User: The target is a bacterial four helix bundle protein, and the binder is a nanobody.

Target sequence: MVKDFDELEVYKMAGELTRLVYSLTEEFPEKEKFNIVSQLRRAVASIGANIAEGYGRFHYKENVQFCRQARGSLAEVKHFLILSKELKYVPESKYLDFLEKYENLKIRLNNYIKSIGKRNI

Starting nanobody: QVQLQESGGGLVQAGGSLRLSCAASGSDVSTSRNGWYRQAPGKEREFVAAILSSGSTLYADSVKGRFTISRDNAKNTVYLQMNSLKPEDTAVYYCAVKDLRGTGKTYWGQGTQVTVSS

In silico complex, binder last:
Amino acid sequence: MVKDFDELEVYKMAGELTRLVYSLTEEFPEKEKFNIVSQLRRAVASIGANIAEGYGRFHYKENVQFCRQARGSLAEVKHFLILSKELKYVPESKYLDFLEKYENLKIRLNNYIKSIGKRNI
Amino acid sequence: QVQLQESGGGLVQAGGSLRLSCAASGSDVSTSRNGWYRQAPGKEREFVAAILSSGSTLYADSVKGRFTISRDNAKNTVYLQMNSLKPEDTAVYYCAVKDLRGTGKTYWGQGTQVTVSS
Repeated sequence: MVKDFDELEVYKMAGELTRLVYSLTEEFPEKEKFNIVSQLRRAVASIGANIAEGYGRFHYKENVQFCRQARGSLAEVKHFLILSKELKYVPESKYLDFLEKYENLKIRLNNYIKSIGKRNI
Repeated sequence: QVQLQESGGGLVQAGGSLRLSCAASGSDVSTSRNGWYRQAPGKEREFVAAILSSGSTLYADSVKGRFTISRDNAKNTVYLQMNSLKPEDTAVYYCAVKDLRGTGKTYWGQGTQVTVSS
């Protein structure tokens, strides 16, 4: 039984993606510290933060809205990873590792959003 | 132990088609990342196509629209359908499996030669 947001699989998967992105961005050029690195780390951390905040809301429609914000942040992460690959900051093998976790989280988050609506009809 | 066996390579004229197969043992293709790579003489191995554990597919720009990666979970086999082949596609083709639930390692086949004559 899930007792709090940190037991949610979707939250754990967001954490895994966050740790991967932090690791990838450690190798980015110093000139990007306050540009791509900053924006990418903010976006990826926002995924888990929005899931947690939605979980803490009383009304299920508020929960769904925060999860939709999390989904938006997930797309923003992919945008910056595409850019980072184009700029050659991320090698192809690392981009594939990211994309694997991205795709699985995207699926899980969509299913989580659906499950919130079903439980509250 | 993971073992991969490629087949389906050969000589084909430009514009022709081939289907490569990669039979896997010791790993479940349905839960792994499966890919095809190629290496032409004097060049580095390059990415061709991947099918992610989610089922999503990715292709190198040079093959997009001409090649299709797929898998048959019942046969534990990954395929690469190569259409509209060009002489530039000549290379040794390798299948790769990344064992996402197990070791996290990438396993490689022995390679199969594809030669496209003009």

Where does the nanobody sit?

Expert: It sits on a helical face where the target's hydrophobic L96 and L99 lie among acidic E92, D97, E100 and E103. Every structure and outcome here is computed, not measured. Numbering runs sequentially along each chain, without an antibody scheme.

User: What happens with S to E at position 53 and L to F at position 100 of the binder?

Expert: S53 in CDR2 hydrogen bonds to target E100, and L100 in CDR3 rests against the same residue. The variant scores far below the start, with no reliable pose. A glutamate beside E100 may be repelled, though the two substitutions are not separated.

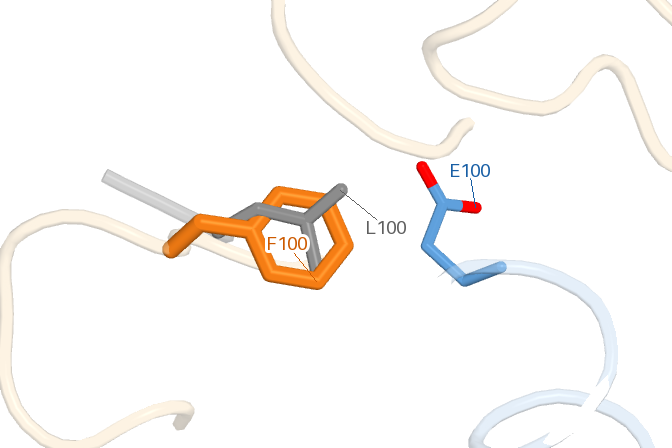
L to F at position 100 is overlaid on the earlier pose near target E100, with the old side chain gray, the new orange and the target blue. Here and below, any dashes link polar atoms that lie close in one sampled model; the text follows the consensus of the predictions, so the two can differ.

User: And R to Y at position 33?

Expert: R33 in CDR1 forms salt bridges with target D97 and E100, touches L96 and hydrogen bonds to its backbone. The predicted effect is strongly negative. The pose becomes uncertain, suggesting that this design depends on those arginine contacts.

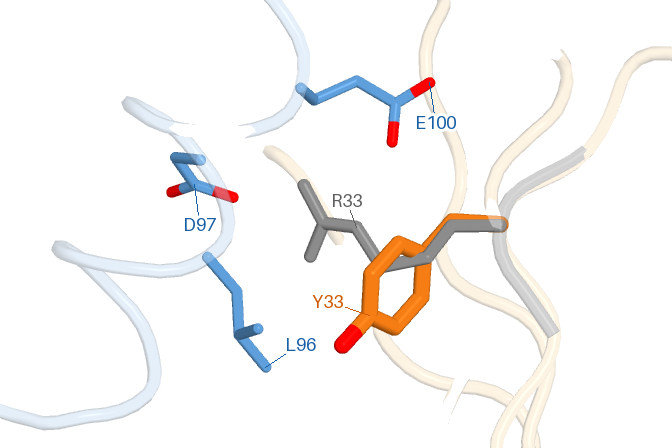
R to Y at position 33 is overlaid on the earlier pose near target L96, D97 and E100.

User: What about L to K at position 52?

Expert: L52 in CDR2 lies against target L99 and E100. This variant scores far below the start and has no dependable placement. Despite the acidic surroundings, lysine probably suits this nonpolar contact poorly.

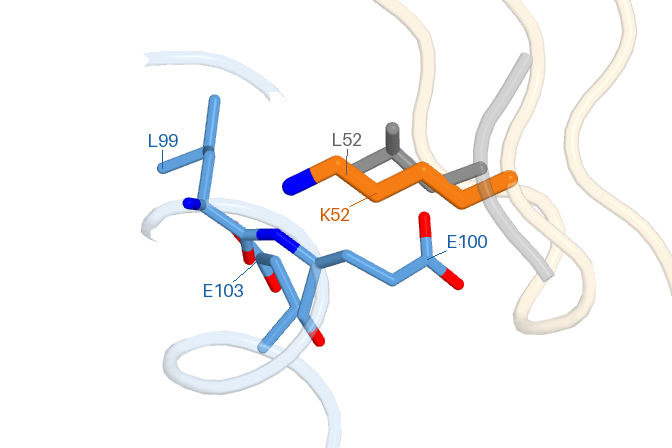
L to K at position 52 is overlaid on the earlier pose near target L99, E100 and E103.

User: And R to H at position 33?

Expert: This replaces the arginine bridging target D97 and E100. The predicted effect is strongly negative, and no clear pose emerges. Histidine, shorter and mostly neutral, probably cannot maintain those bridges.

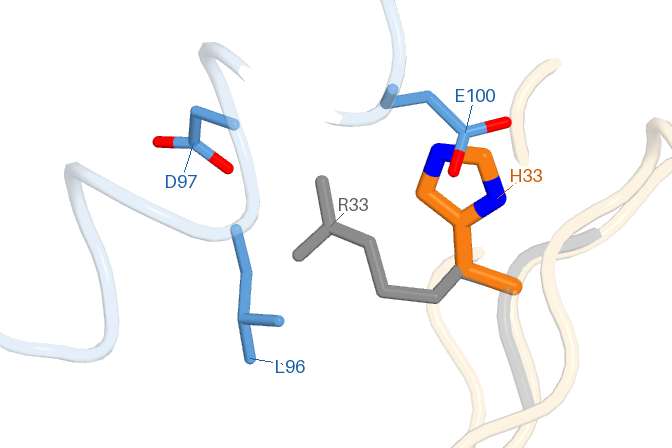
R to H at position 33 is overlaid on the earlier pose near target L96, D97 and E100.

User: What does S to T at position 54 do?

Expert: S54 in CDR2 only grazes target E100, E103, N104 and I107. The variant scores above the start and becomes the current lead. T54 hydrogen bonds to E103 and packs against E103 and I107. Its extra methyl group likely adds contact while the hydroxyl remains available.

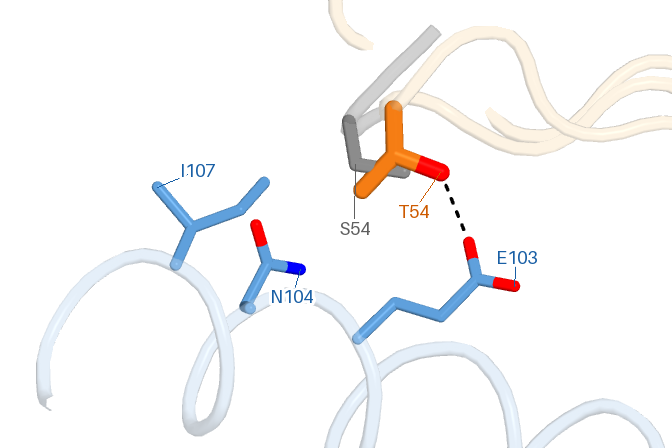
S to T at position 54 appears with target E103, N104 and I107.

User: How about L to G at position 58, L to M at position 100 and G to E at position 104?

Expert: Binder L58 in CDR2 touches target L96 and L99. In CDR3, L100 touches target E100 and G104 has no lasting contact. The predicted effect is strongly positive, and all three carry forward.

G58 only brushes the target, M100 lies against target E100 and K101, and E104 forms a salt bridge with K101. Binder R33 leaves L96 for the backbone of target S93, a residue that framework F47 now touches too. The new charge pair, flexible methionine and reduced bulk at 58 may each help, but their shares are unresolved.

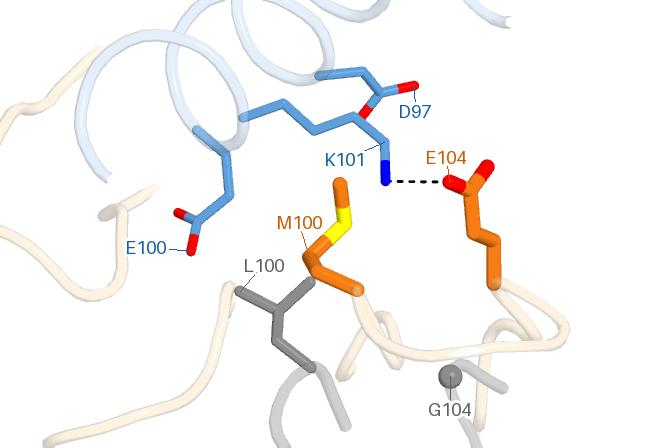
L to M at position 100 and G to E at position 104 appear near target D97, E100 and K101, with the old binder overlaid on the new pose.

User: And R to Q at position 33 with K to L at position 98?

Expert: Binder R33 and CDR3's K98 both form salt bridges with target D97, and R33 also bonds to S93. The variant scores below the current lead. Q33 and L98 hardly reach the target, so leaving D97 without either positive partner is a plausible cost.

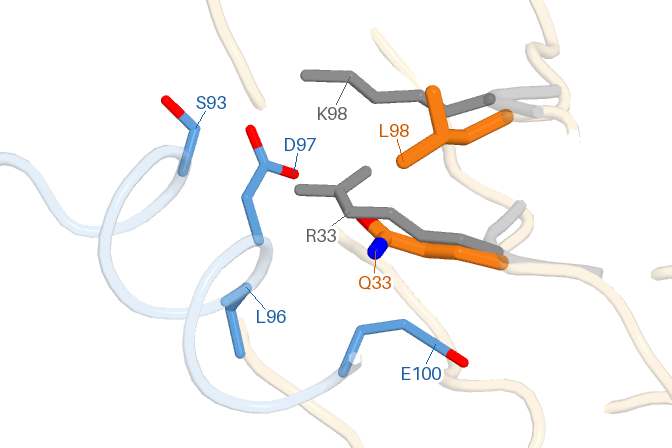
R to Q at position 33 and K to L at position 98 appear with target S93, L96, D97 and E100.

User: What about L to F at position 52 with S to G at position 53?

Expert: L52 nestles against target L96, L99 and E100, while S53 hydrogen bonds to E100 and N104. The predicted effect is strongly negative, with no trustworthy pose. The ring may crowd the helix, the lost hydroxyl may matter, or both.

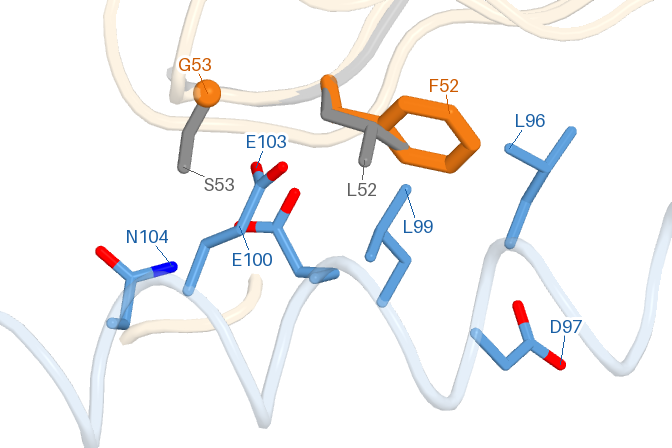
L to F at position 52 and S to G at position 53 are overlaid on the earlier pose near target L96, L99, E100 and N104.

User: And T to I at position 57?

Expert: T57 in CDR2 just brushes target L96. The variant scores below the current lead. I57 makes no lasting contact, while binder R33 gains contact with L96 and S53 loses its bond to target N104. A small loop shift may be responsible.

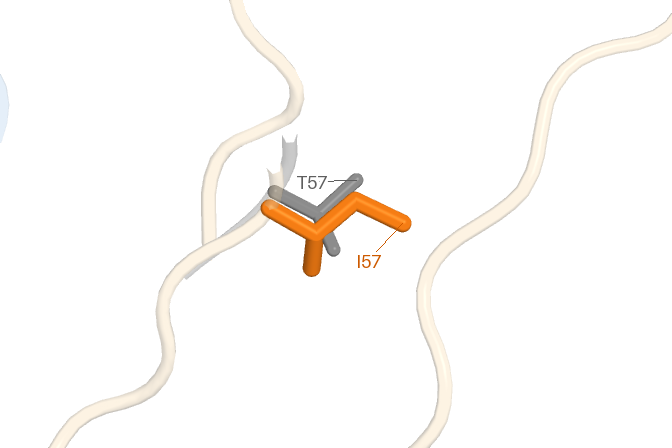
T to I at position 57 appears with no target residue close enough to draw.

User: What follows from L to Y at position 52, T to E at position 54 and Y to H at position 59?

Expert: In CDR2, L52 touches target L96, L99 and E100, T54 bonds to E103, and Y59 grazes E92. Together they score far below the current lead, and placement is uncertain. Crowding at 52 or repulsion between binder E54 and target E103 could explain it.

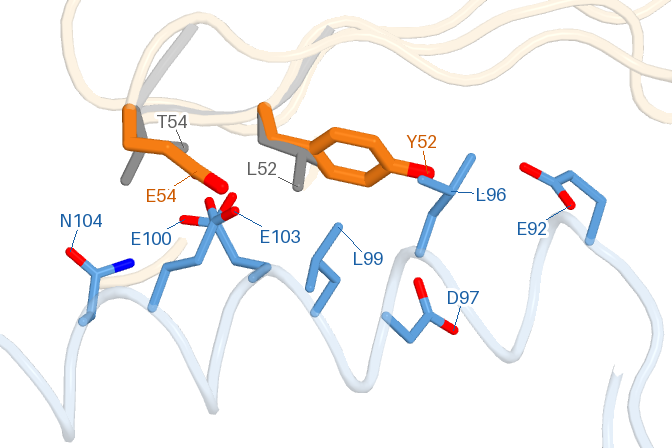
L to Y at position 52 and T to E at position 54 are overlaid on the earlier pose near target L96, L99, E100 and E103.

User: And G to V at position 58?

Expert: G58 scarcely meets target E92 and L96. Here the predicted effect is negative. V58 packs against L96, and binder R33 returns to L96 and E100, but the contacts with target S93 and the bond from S53 to N104 disappear. As with the original leucine, bulk here seems to favor a different seating, so added contacts need not help.

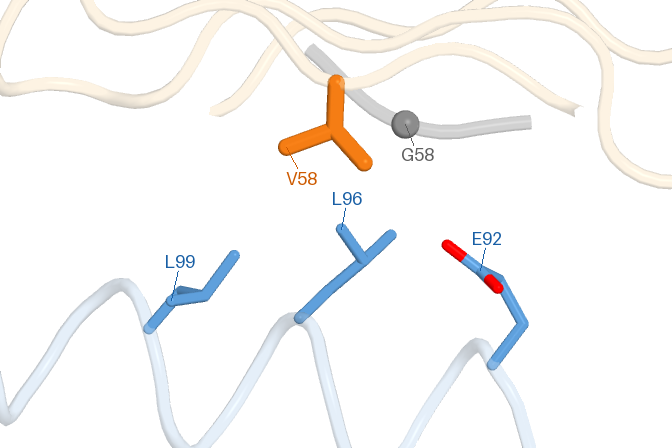
G to V at position 58 appears with target E92, L96 and L99.

User: How about R to F at position 33, S to Y at position 53 and T to S at position 57?

Expert: R33 engages target S93 and D97, S53 bonds to E100 and N104, and T57 skims L96. This variant scores below the current lead. F33 rests on L96 and E100, Y53 keeps the backbone bond to E100 and touches N104 and I107, and S57 has no stable contact. Binder G102 gains a bond to target E16, but T54 and S56 lose theirs to E103, perhaps because tyrosine displaces CDR2.

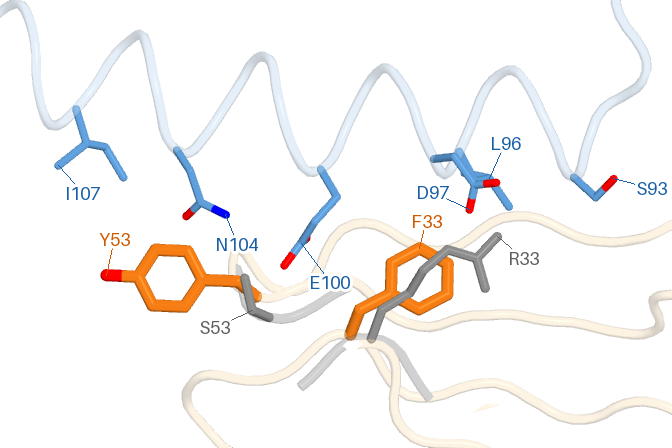
R to F at position 33 and S to Y at position 53 appear with target L96, E100, N104 and I107.

User: And L to F at position 52 with S to N at position 53?

Expert: L52 contacts target L96, L99 and E100, and S53 bonds to E100 and N104. The predicted effect is strongly negative, leaving no reliable pose. Every variant with a ring at 52 fares this way, which suggests limited room, although each carries other substitutions.

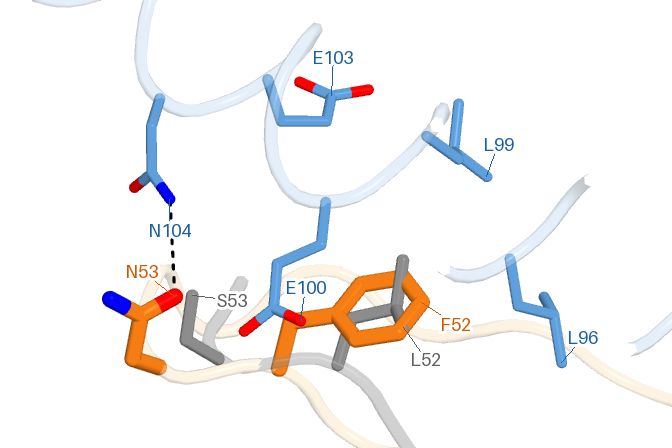
L to F at position 52 and S to N at position 53 appear with target L96, L99, E100 and N104.

User: What about A to D at position 50 with S to A at position 56?

Expert: In CDR2, A50 lightly touches target L96 and S56 hydrogen bonds to E103. The pair scores far below the current lead, without a convincing pose. Placing a charge beside leucine and removing a bonding hydroxyl could both be costly.

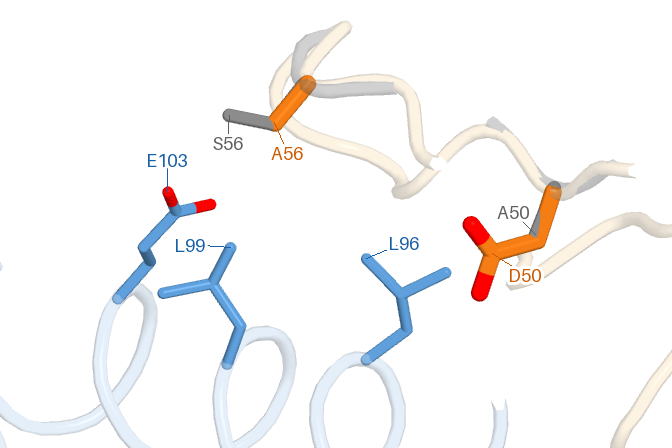
A to D at position 50 and S to A at position 56 are overlaid on the earlier pose near target L96, L99 and E103.

User: And R to L at position 33?

Expert: R33 bonds to the backbone of target S93 and pairs with D97. The predicted effect is positive, making this the current lead. L33 packs against D97 and E100. With binder K98 still available to D97, packing can apparently replace charge in this version of the interface.

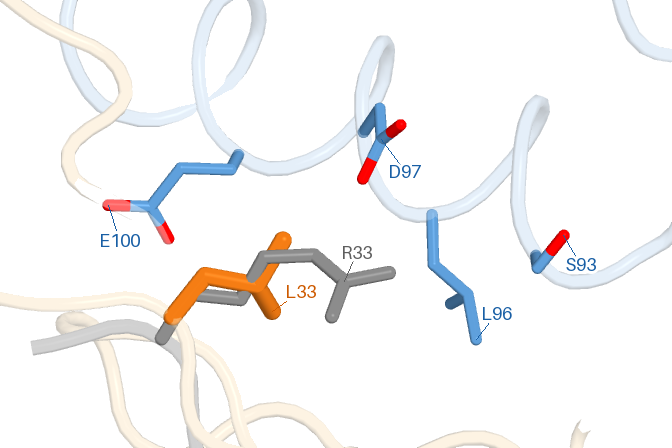
R to L at position 33 appears with target S93, L96, D97 and E100.

User: What about L to Y at position 33 with T to I at position 57?

Expert: L33 lies against target D97 and E100, while T57 now has no lasting contact. The variant scores above the current lead, and both substitutions are kept. Y33 preserves that packing and hydrogen bonds to D97's side chain and backbone, while I57 stays out of contact. Binder R101 gains contact with target M13 and G102 bonds to E16, though K98 loses its packing against D97.

Tyrosine's bonds are a plausible cause, but are not isolated. Y33 and I57 each score below an earlier design when introduced alone, so their value seems to depend on the surrounding residues.

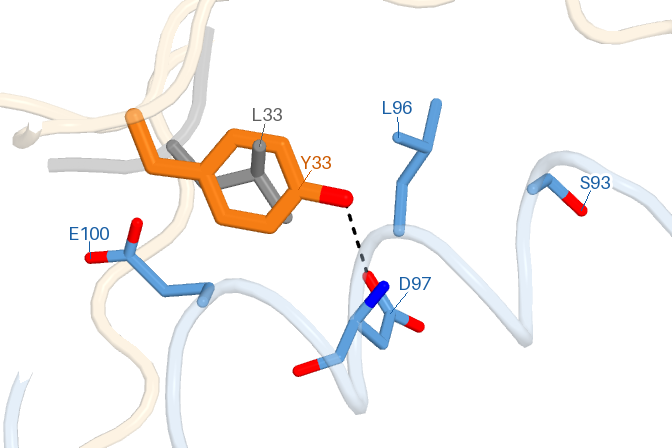
L to Y at position 33 appears with target S93, L96, D97 and E100.

User: And A to Q at position 50?

Expert: A50 makes only glancing contact with target L96. The predicted effect is strongly negative, and the pose is unresolved. As with aspartate, a larger polar side chain probably fits poorly here.

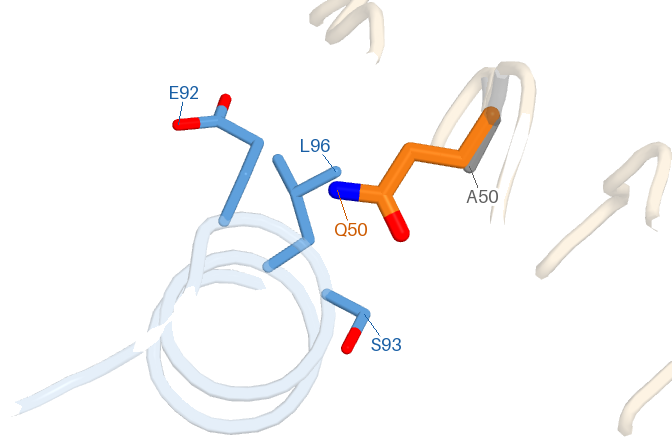
A to Q at position 50 is overlaid on the earlier pose near target E92, S93 and L96.

User: Which design comes out best, and what does this target want?

Expert: The best carries Y33, T54, I57, G58, M100 and E104. It scores far above the start, with a confidently predicted interface.

Final nanobody: QVQLQESGGGLVQAGGSLRLSCAASGSDVSTSYNGWYRQAPGKEREFVAAILSTGSIGYADSVKGRFTISRDNAKNTVYLQMNSLKPEDTAVYYCAVKDMRGTEKTYWGQGTQVTVSS

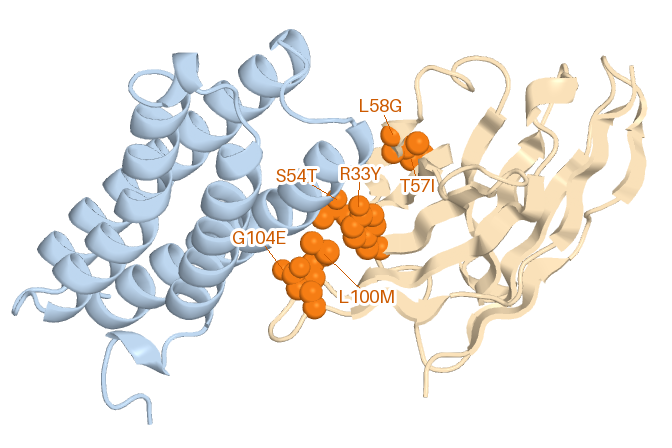
The whole final complex shows the target in pale blue, the binder in pale orange and the side chains that differ from the start as orange spheres.

The predictions favor nonpolar cover for target L96 and L99, supplied by binder F47 and L52, with small residues at 50 and 58. Small hydroxyl side chains at binder 53, 54 and 56 bond to target E100, E103 and N104. In CDR3, complementary charges pair K98 with target D97, R101 with E9 and E16, and E104 with K101, while M100 packs along the helix. At binder 33, arginine is favored in the starting context, but leucine and then tyrosine, alongside I57, suit the remodelled interface.

The predictions disfavor lysine at 52, glutamine at 50 and valine at 58. Combined substitutions also caution against rings at 52, acidic residues at 50, 53 or 54, and removing both positive partners of target D97.